# Substitutions in a minibinder against a type III secretion system chaperone

The target is a type III secretion system chaperone from Cyanophyceae.

Target sequence: MLKDDVNAGLAAISKPDNSSKLILNESGGCTISLPFPPSIVKLSGGQLQVEIRMAKTGEFFTLLSPLAAVHGQLSREFLDALLHRQFYAEQVSSLSFAIAVVGDSDLLVAVHHWMLDAIAPEEFKRLFQKFISAVLSALPEINNMASSEISLAPIHSEQNY

Starting binder sequence: SNEEIFAAALEKYGQEFFEQIDEFLEEKGISFIEFFEDPQLSDEFVEWLKENHPEFVEDALNR

Modelled complex:
């Protein structure tokens, strides 16, 4: 039932015809890539990836967006700035930042979790767009911080599963 | 240009910007994903925004 609610929400944002509907795969995941101006989505070349991950328990789902690749050690200055922004972002948009390990590499990601017991399928679209808006509003500052951070690098179409 | 207006409005308005996209989508009968698949639709959206919500365009350009 809860997986069907997420799939109904995904259907609401996808094409209405018989083409490839967005649907959770067998592992409970789905990845969407959206083009935006490269001046805003710099570190992924104008392609903002959003991954939907449903918890195996079915109690919540996670929206995740990779923002940059991390090579080596992030500076103390960058980490301090990120933690300060994370506190503000959590107060305004419920957006968290994290380092995710994917294969042999690390990704700086933006994350948000939603409990499924209080979400109707028609609200999924608004929550999905709210997540995208929060990520995009954070990106100008992240891009500025990254301009002086040698350990951050652009990402491209990631296939690290 | 319409690309500049799109980017400026996106940066300034955030969630409100997506609410305007949704209104446009409902009028055209297209999905959120379809909108991003065709670059002509973003041009049409900006023209629609100029006609229906010129305040968004004016405010986005006045930085």
């Amino acid at each position: 039932m809860l997986k069907d609610d997420v799939n109904a929400g995904l259907a609401a944002i996808s094409k209405p015809d018989n083409s490839s509907k967005l649907i959770l795969n067998e592992s409970g995941g789905c990845t969407i890539s959206l083009p935006f101006p490269p001046s805003i989505v710099k570190l992924s070349g104008g392609q903002l990836q959003v991954e939907i991950r449903m918890a195996k328990t079915g109690e919540f789902f996670t929206l995740l967006s990779p923002l940059a690749a991390v090579h080596g050690q992030l500076s103390r200055e960058f980490l301090d700035a990120l933690l300060h922004r994370q506190f503000y972002a959590e107060q305004v948009s419920s957006l968290s930042f994290a380092i995710a390990v994917v294969g042999d590499s690390d990704l700086l990601v933006a994350v948000h979790h939603w409990m499924l017991d209080a979400i109707a399928p028609e609200e999924f679209k608004r929550l999905f767009q709210k997540f995208i808006s929060a990520v995009l509003s954070a990106l100008p500052e992240i891009n500025n911080m990254a301009s002086s951070e040698i350990s951050l690098a652009p990402i491209h179409s990631e296939q690290n599963y | 240009s319409n690309e500049e207006i799109f980017a400026a409005a996106l940066e300034k308005y955030g969630q409100e910007f997506f609410e305007q996209i949704d209104e446009f989508l409902e009028e055209k009968g297209i999905s959120f994903i379809e909108f991003f698949e065709d670059p002509q639709l973003s041009d049409e959206f900006v023209e629609w925004l100029k006609e229906n919500h010129p305040e968004f365009v004016e405010d986005a350009l006045n930085r």

All structures and binding effects described here were predicted by computation, not measured in a laboratory.

## 1. Design with F6L and E11S

In the binder's first helix, Phe6 rested on target Pro37 and Glu11 grazed target Pro140. Placing F6L and E11S in the starting sequence, the initial baseline, shifted predicted binding unfavorably. No reliable bound structure emerged, so the loss could not be traced to either substitution, and both were dropped.

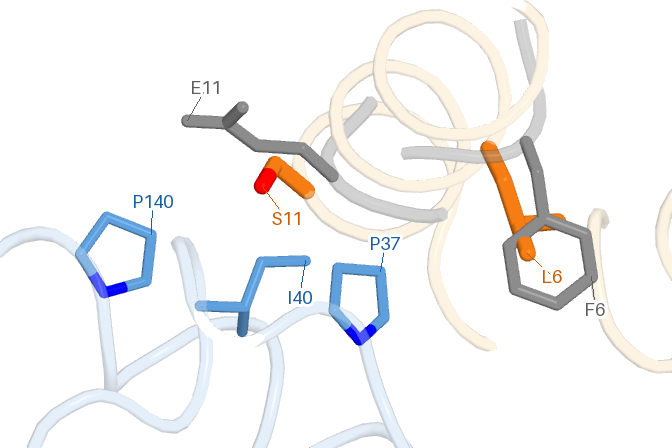
F6L and E11S near target Pro37, Ile40 and Pro140, with old side chains in gray, new ones in orange and target residues in blue. In every panel, a dashed line is a polar contact in that particular model; the text goes by what most predictions agree on, which may be fewer bonds.

## 2. Design with E55D

Binder Glu55, in the fifth helix, had no consistent contact with the target. The E55D variant was predicted to bind about as strongly as the baseline. Aspartate also stayed clear of the target, which probably explains why shortening the side chain mattered little. The baseline was retained.

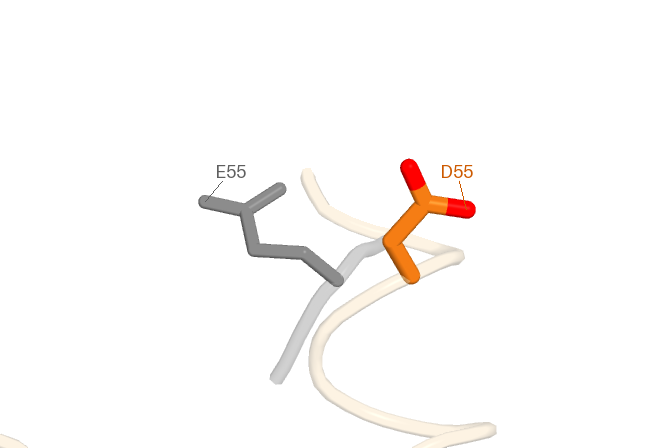
E55D, with no target residue near enough to show.

## 3. Design with F32V and F36L

In the third helix, binder Phe32 lay against target Ile13, Phe128, Gln129 and Ile132, while binder Phe36 met target Leu34, Pro35 and Phe36. With F32V and F36L, the predicted hold on the target was weaker, and the binder could not be placed reliably. The smaller side chains may have left this largely nonpolar surface underfilled, though their separate effects were unknown. Neither was kept.

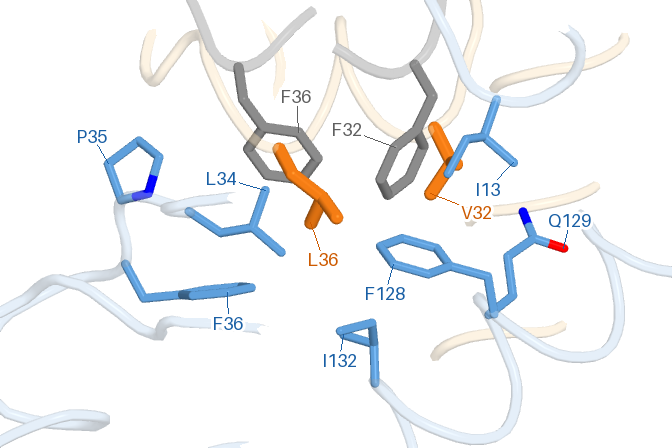
F32V and F36L beside target Ile13, Leu34, Pro35, Phe36, Phe128, Gln129 and Ile132.

## 4. Design with E11L

Binder Glu11 only brushed target Pro140. The predicted outcome of E11L for target engagement was an improvement. Leucine nestled against both Ile40 and Pro140 of the target, nonpolar neighbors that probably suited a hydrocarbon side chain better than a charged carboxylate. This design became the baseline.

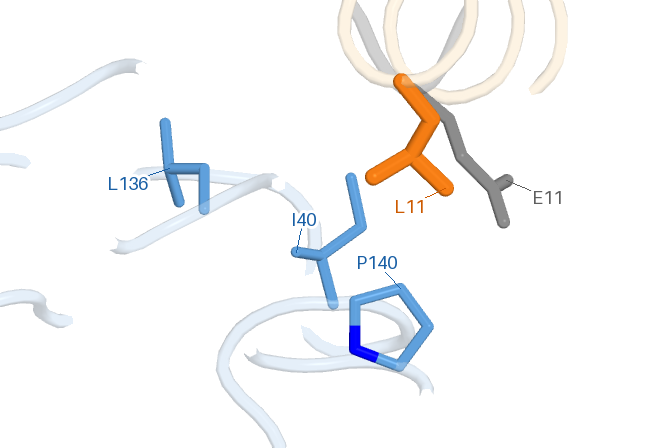
E11L beside target Ile40, Leu136 and Pro140.

## 5. Design with A7N and D22E

Binder Ala7 sat against target Pro37. Binder Asp22, in the second helix, formed a salt bridge with target Lys125 and a hydrogen bond with Gln129. After A7N and D22E, the modelled interface was far less stable.

Asn7 still touched Pro37, and Glu22 kept the hydrogen bond but lost the salt bridge. Binder Phe6, Leu10 and Leu11 also lost contact with target Pro37, Phe36 and Pro140, respectively. A displaced first helix, a poorly positioned charge or both could have been responsible. The pair was discarded.

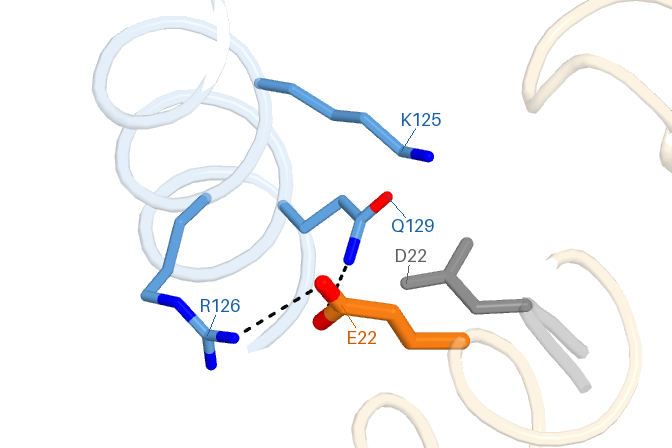
D22E beside target Lys125, Arg126 and Gln129.

## 6. Design with F32S

In the baseline, binder Phe32 contacted target Phe128, Gln129 and Ile132. Introducing F32S shifted predicted binding sharply for the worse and left no dependable bound structure. Small, polar serine presumably could not replace the ring's hydrophobic contact, a reading consistent with the earlier design containing valine here. Phe32 stayed.

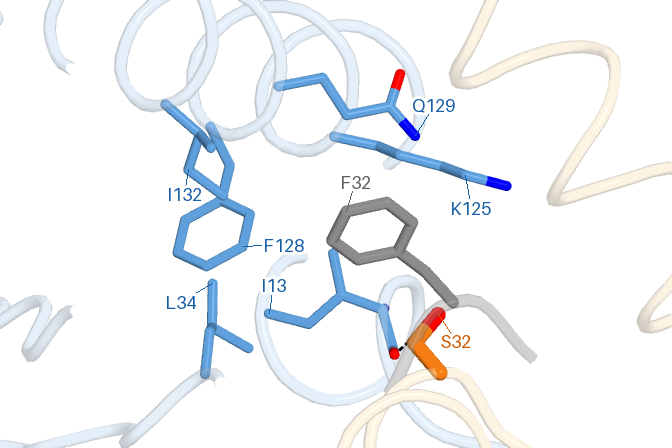
F32S amid target Ile13, Leu34, Lys125, Phe128, Gln129 and Ile132.

## 7. Design with F6E

The ring of binder Phe6 lay on target Pro37. The F6E variant appeared, in the prediction, to bind less strongly than the baseline.

Glutamate still reached Pro37, and binder Ser31 gained a hydrogen bond to the backbone of target Lys15. However, binder Phe18 lost target Leu136, and binder Phe32 lost Ile132. A carboxylate was probably a poorer partner for proline than an aromatic face. The substitution was dropped.

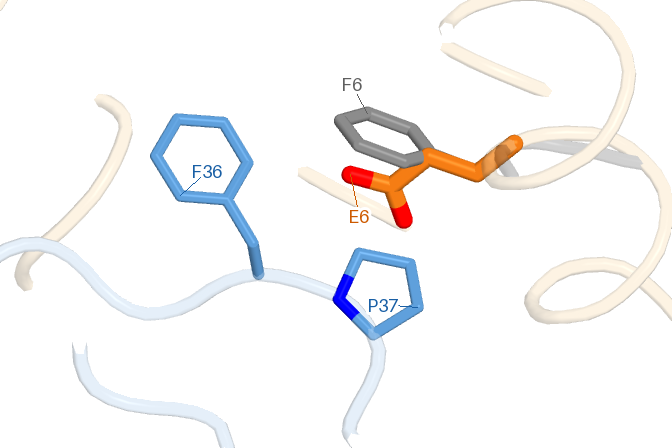
F6E beside target Phe36 and Pro37.

## 8. Design with E3V and F18L

Binder Glu3, early in the first helix, skimmed target Pro38, whereas Phe18 in the second helix pressed against target Phe36, Ile132, Ser133 and Leu136. With E3V and F18L, the computed hold on the target was much weaker, and no trustworthy arrangement was found. Losing the well-surrounded ring seemed the likelier cause, but the pairing left that unproven. The baseline stood.

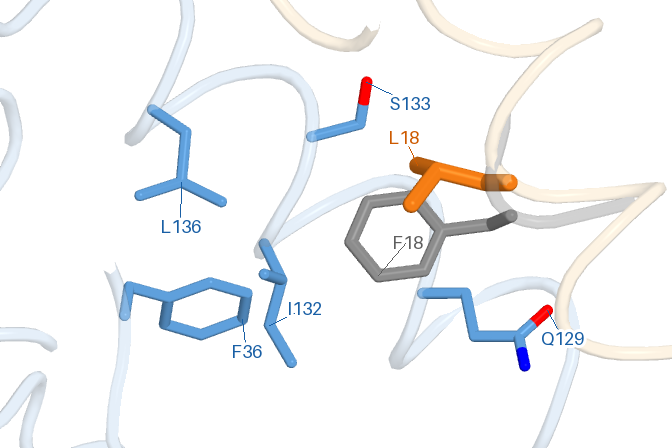
F18L overlaid on the baseline's bound position, with target Phe36, Gln129, Ile132, Ser133 and Leu136.

## 9. Design with Q15M

Binder Gln15, in the second helix, touched target Lys130 and made a backbone hydrogen bond to Ser133. For predicted engagement of the target, Q15M was a gain.

Methionine lay along target Gln129, Lys130 and Ser133, although the hydrogen bond disappeared and binder Phe18 lost target Leu136. Polar residues have nonpolar carbon segments, and flexible methionine may have covered these better than glutamine did. Q15M joined E11L in the baseline.

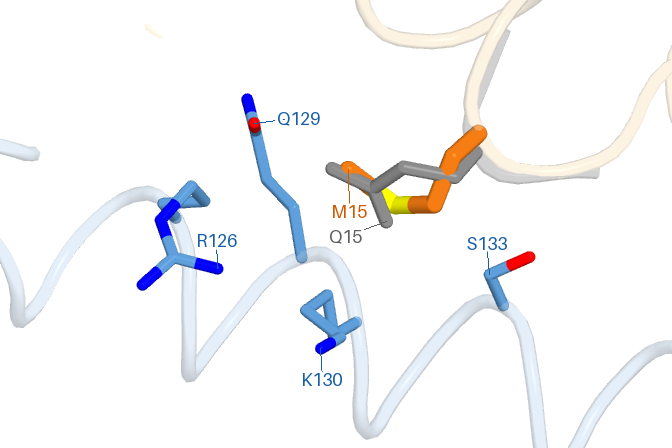
Q15M beside target Arg126, Gln129, Lys130 and Ser133.

## 10. Design with F6Y and G14T

Binder Phe6 contacted target Pro37, and Gly14, in the loop after the first helix, lightly touched target Ser133. The interface after F6Y and G14T was predicted to be less stable.

Tyr6 remained on Pro37 and Thr14 formed a hydrogen bond with Ser133, while binder Ala7 lost target Ile40. Glycine permits backbone angles that threonine disfavors, so loop strain was one possible cause. The pair was not carried forward.

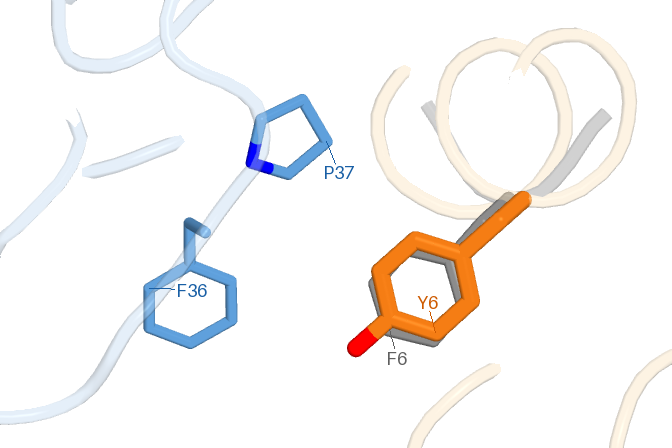
F6Y beside target Phe36 and Pro37.

## 11. Design with E3R and L10N

In the first helix, binder Glu3 grazed target Pro37 and Pro38, and Leu10 fitted against target Phe36, Ile40 and Leu136. Placed in the baseline, E3R and L10N shifted predicted binding very unfavorably.

Arg3 rested on Pro37. Asn10 kept Leu136 but left Phe36 and Ile40, forming hydrogen bonds with target Ser133 and Ser137. Nearby, binder Phe6 and Ala7 lost Pro37 and Leu11 lost Ile40, while Phe6 gained target Phe36 and Leu11 gained Ser137. The new polar contacts probably could not repay the lost hydrophobic ones, although Arg3 may also have contributed. Both substitutions were discarded.

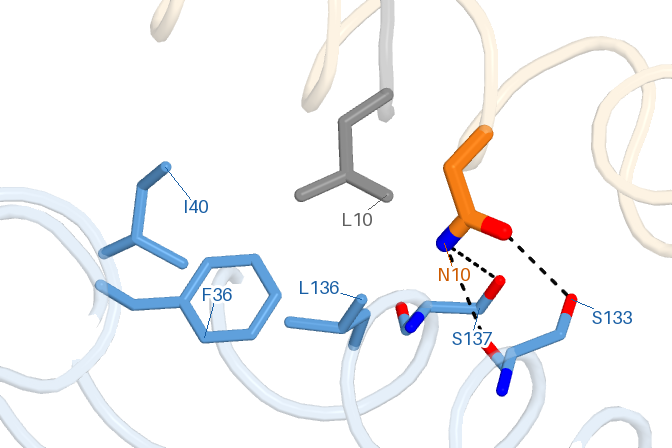
L10N among target Phe36, Ile40, Ser133, Leu136 and Ser137.

## 12. Design with A7V

Binder Ala7 now touched target Pro37 and Ile40. The A7V variant was expected to bind less strongly than the baseline.

Valine kept both contacts and binder Glu3 settled on Pro37, but binder Phe6 lost Pro37 and Phe18 lost target Phe36. As with asparagine earlier, extra bulk here may have nudged the first helix out of place. Ala7 was retained.

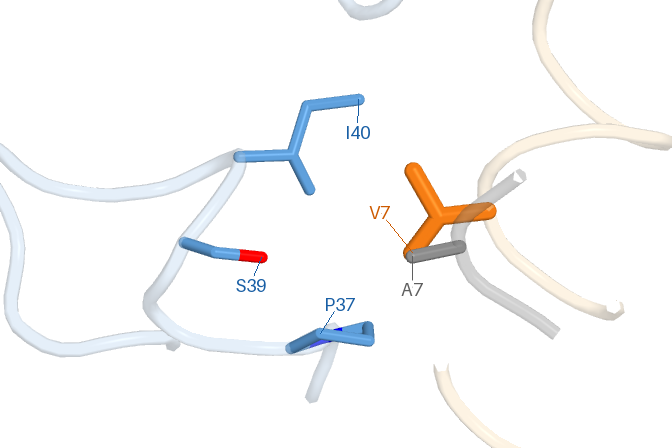
A7V beside target Pro37, Ser39 and Ile40.

## 13. Design with F18S

Binder Phe18 was surrounded by target Phe36, Gln129, Ile132 and Ser133. In the F18S variant, the predicted hold on the target was far weaker, with no convincing bound structure. Together with the earlier leucine-containing design, this suggested that the site needed a large nonpolar ring. Phe18 stayed.

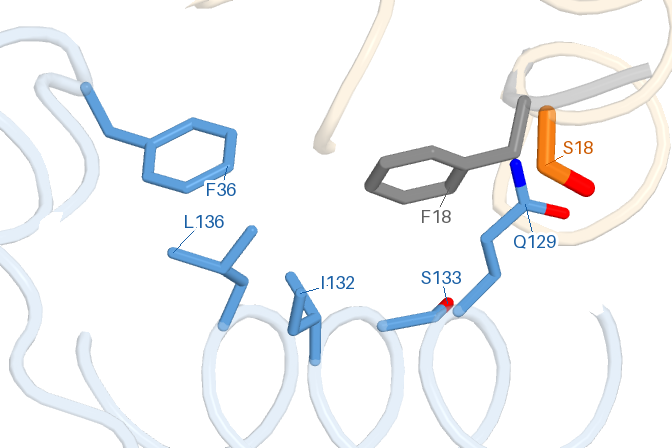
F18S overlaid on the baseline's bound position, with target Phe36, Gln129, Ile132, Ser133 and Leu136.

## 14. Design with F6Y and I30L

Binder Phe6 lay on target Pro37, while Ile30, in the loop before the third helix, made no lasting target contact. The computed outcome of F6Y and I30L for target engagement was an improvement.

Tyr6 stayed on Pro37, Leu30 remained off the interface, and binder Ala7 lost target Ile40. These contacts did not explain the gain. Since F6Y had fared worse alongside G14T, the partner substitution evidently mattered, but neither F6Y nor I30L was tested alone. Both entered the baseline.

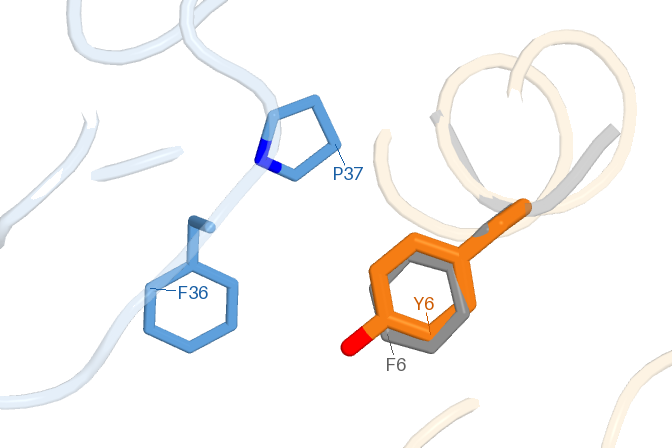
F6Y next to target Phe36 and Pro37.

## 15. Design with L11Y and E19Y

Binder Leu11 contacted target Ile40 and Pro140, and Glu19, in the second helix, had no regular partner on the target. After L11Y and E19Y, the modelled interface was less stable.

Tyr11 kept Pro140 but lost Ile40, Tyr19 just reached target Arg126, and binder Phe32 regained target Ile132. The flat ring at position 11 may have fitted less well than leucine, though Tyr19 could have shared the blame. Neither was kept.

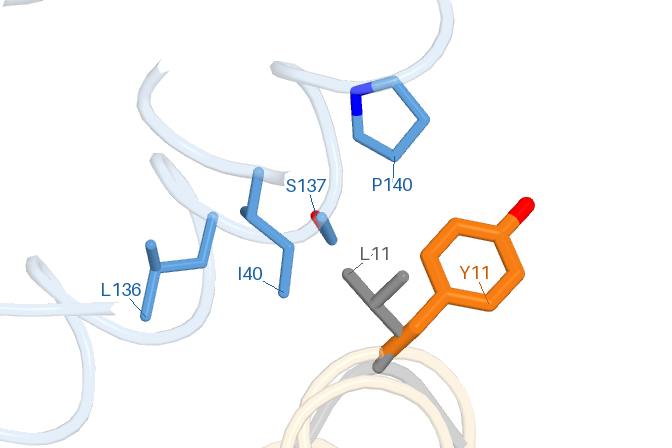
L11Y beside target Ile40, Leu136, Ser137 and Pro140.

## 16. Design with E19D

Binder Glu19 made no persistent contact with the target. Introducing E19D left predicted binding about where it was. Aspartate formed a salt bridge with target Arg126, and binder Glu37 gained a hydrogen bond to target Ser20. Such bonds often add little when water competes for the same groups, which may have applied here. The baseline was unchanged.

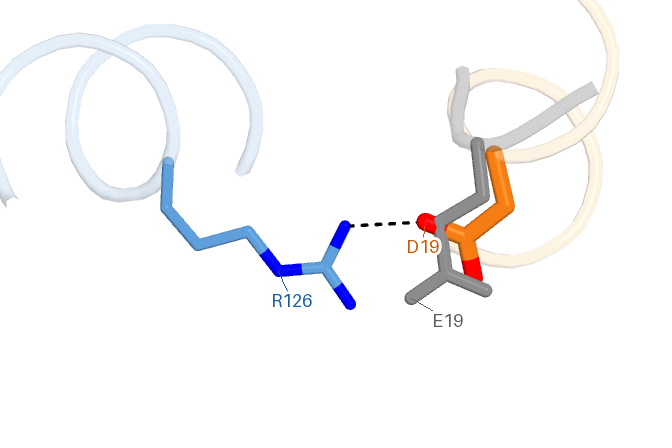
E19D beside target Arg126.

## 17. Design with Q20F

Binder Gln20, in the second helix, did not steadily touch the target. The Q20F variant was predicted to bind about as strongly as the baseline. The ring likewise found no partner, so the added nonpolar surface presumably had nothing to bury against. It was not adopted.

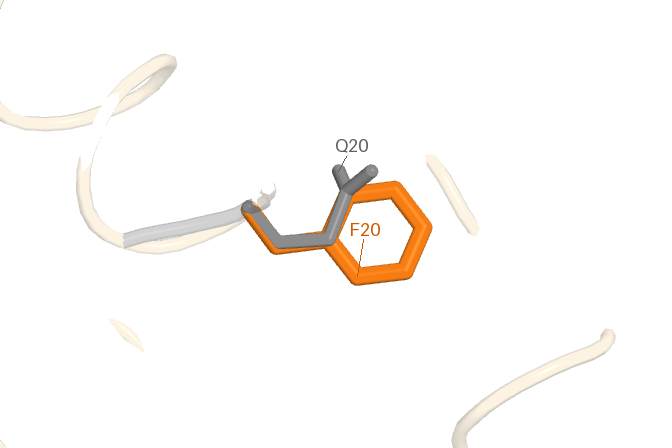
Q20F, with no target residue near enough to show.

## The best design

Design 14, carrying F6Y, E11L, Q15M and I30L, was the best overall. It was predicted to bind far better than the starting sequence, with a confidently modelled interface.

Final binder sequence: SNEEIYAAALLKYGMEFFEQIDEFLEEKGLSFIEFFEDPQLSDEFVEWLKENHPEFVEDALNR

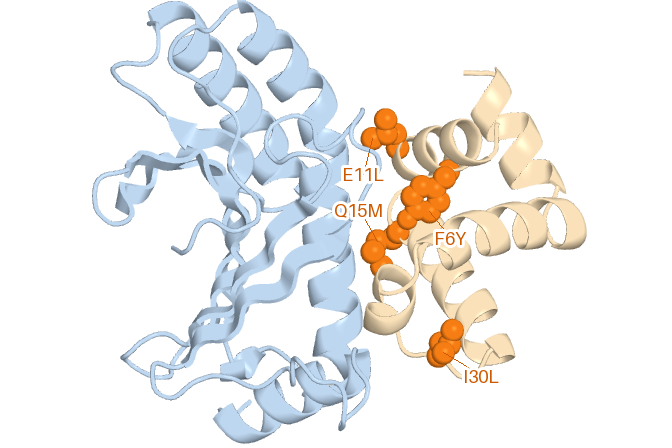
The final complex, with the target in pale blue, the binder in pale orange and side chains that differ from the start as orange spheres.

## What this target wants from a binder

The predictions favored large aromatic rings at binder positions 18 and 32, which lay against the target helix bearing Phe128, Gln129 and Ile132. Along the first helix they favored an aromatic residue at position 6 and a small alanine at 7, both on target Pro37, followed by leucines at 10 and 11 against the nonpolar patch of target Phe36, Ile40, Leu136 and Pro140. Methionine was preferred to glutamine at position 15.

Binder Asp22, paired with target Lys125, and binder Phe36, on target Leu34, Pro35 and Phe36, also looked worth keeping, though each was changed only in combination. Binder Ser31, Ile33 and Glu34 contacted the target around Ile13 to Lys15 but were never varied.

The predictions argued against shrinking the central rings, enlarging position 7, or putting polar side chains on the nonpolar patch. Extra hydrogen bonds or salt bridges did not guarantee a gain, and single substitutions at binder positions 19, 20 and 55 made little predicted difference.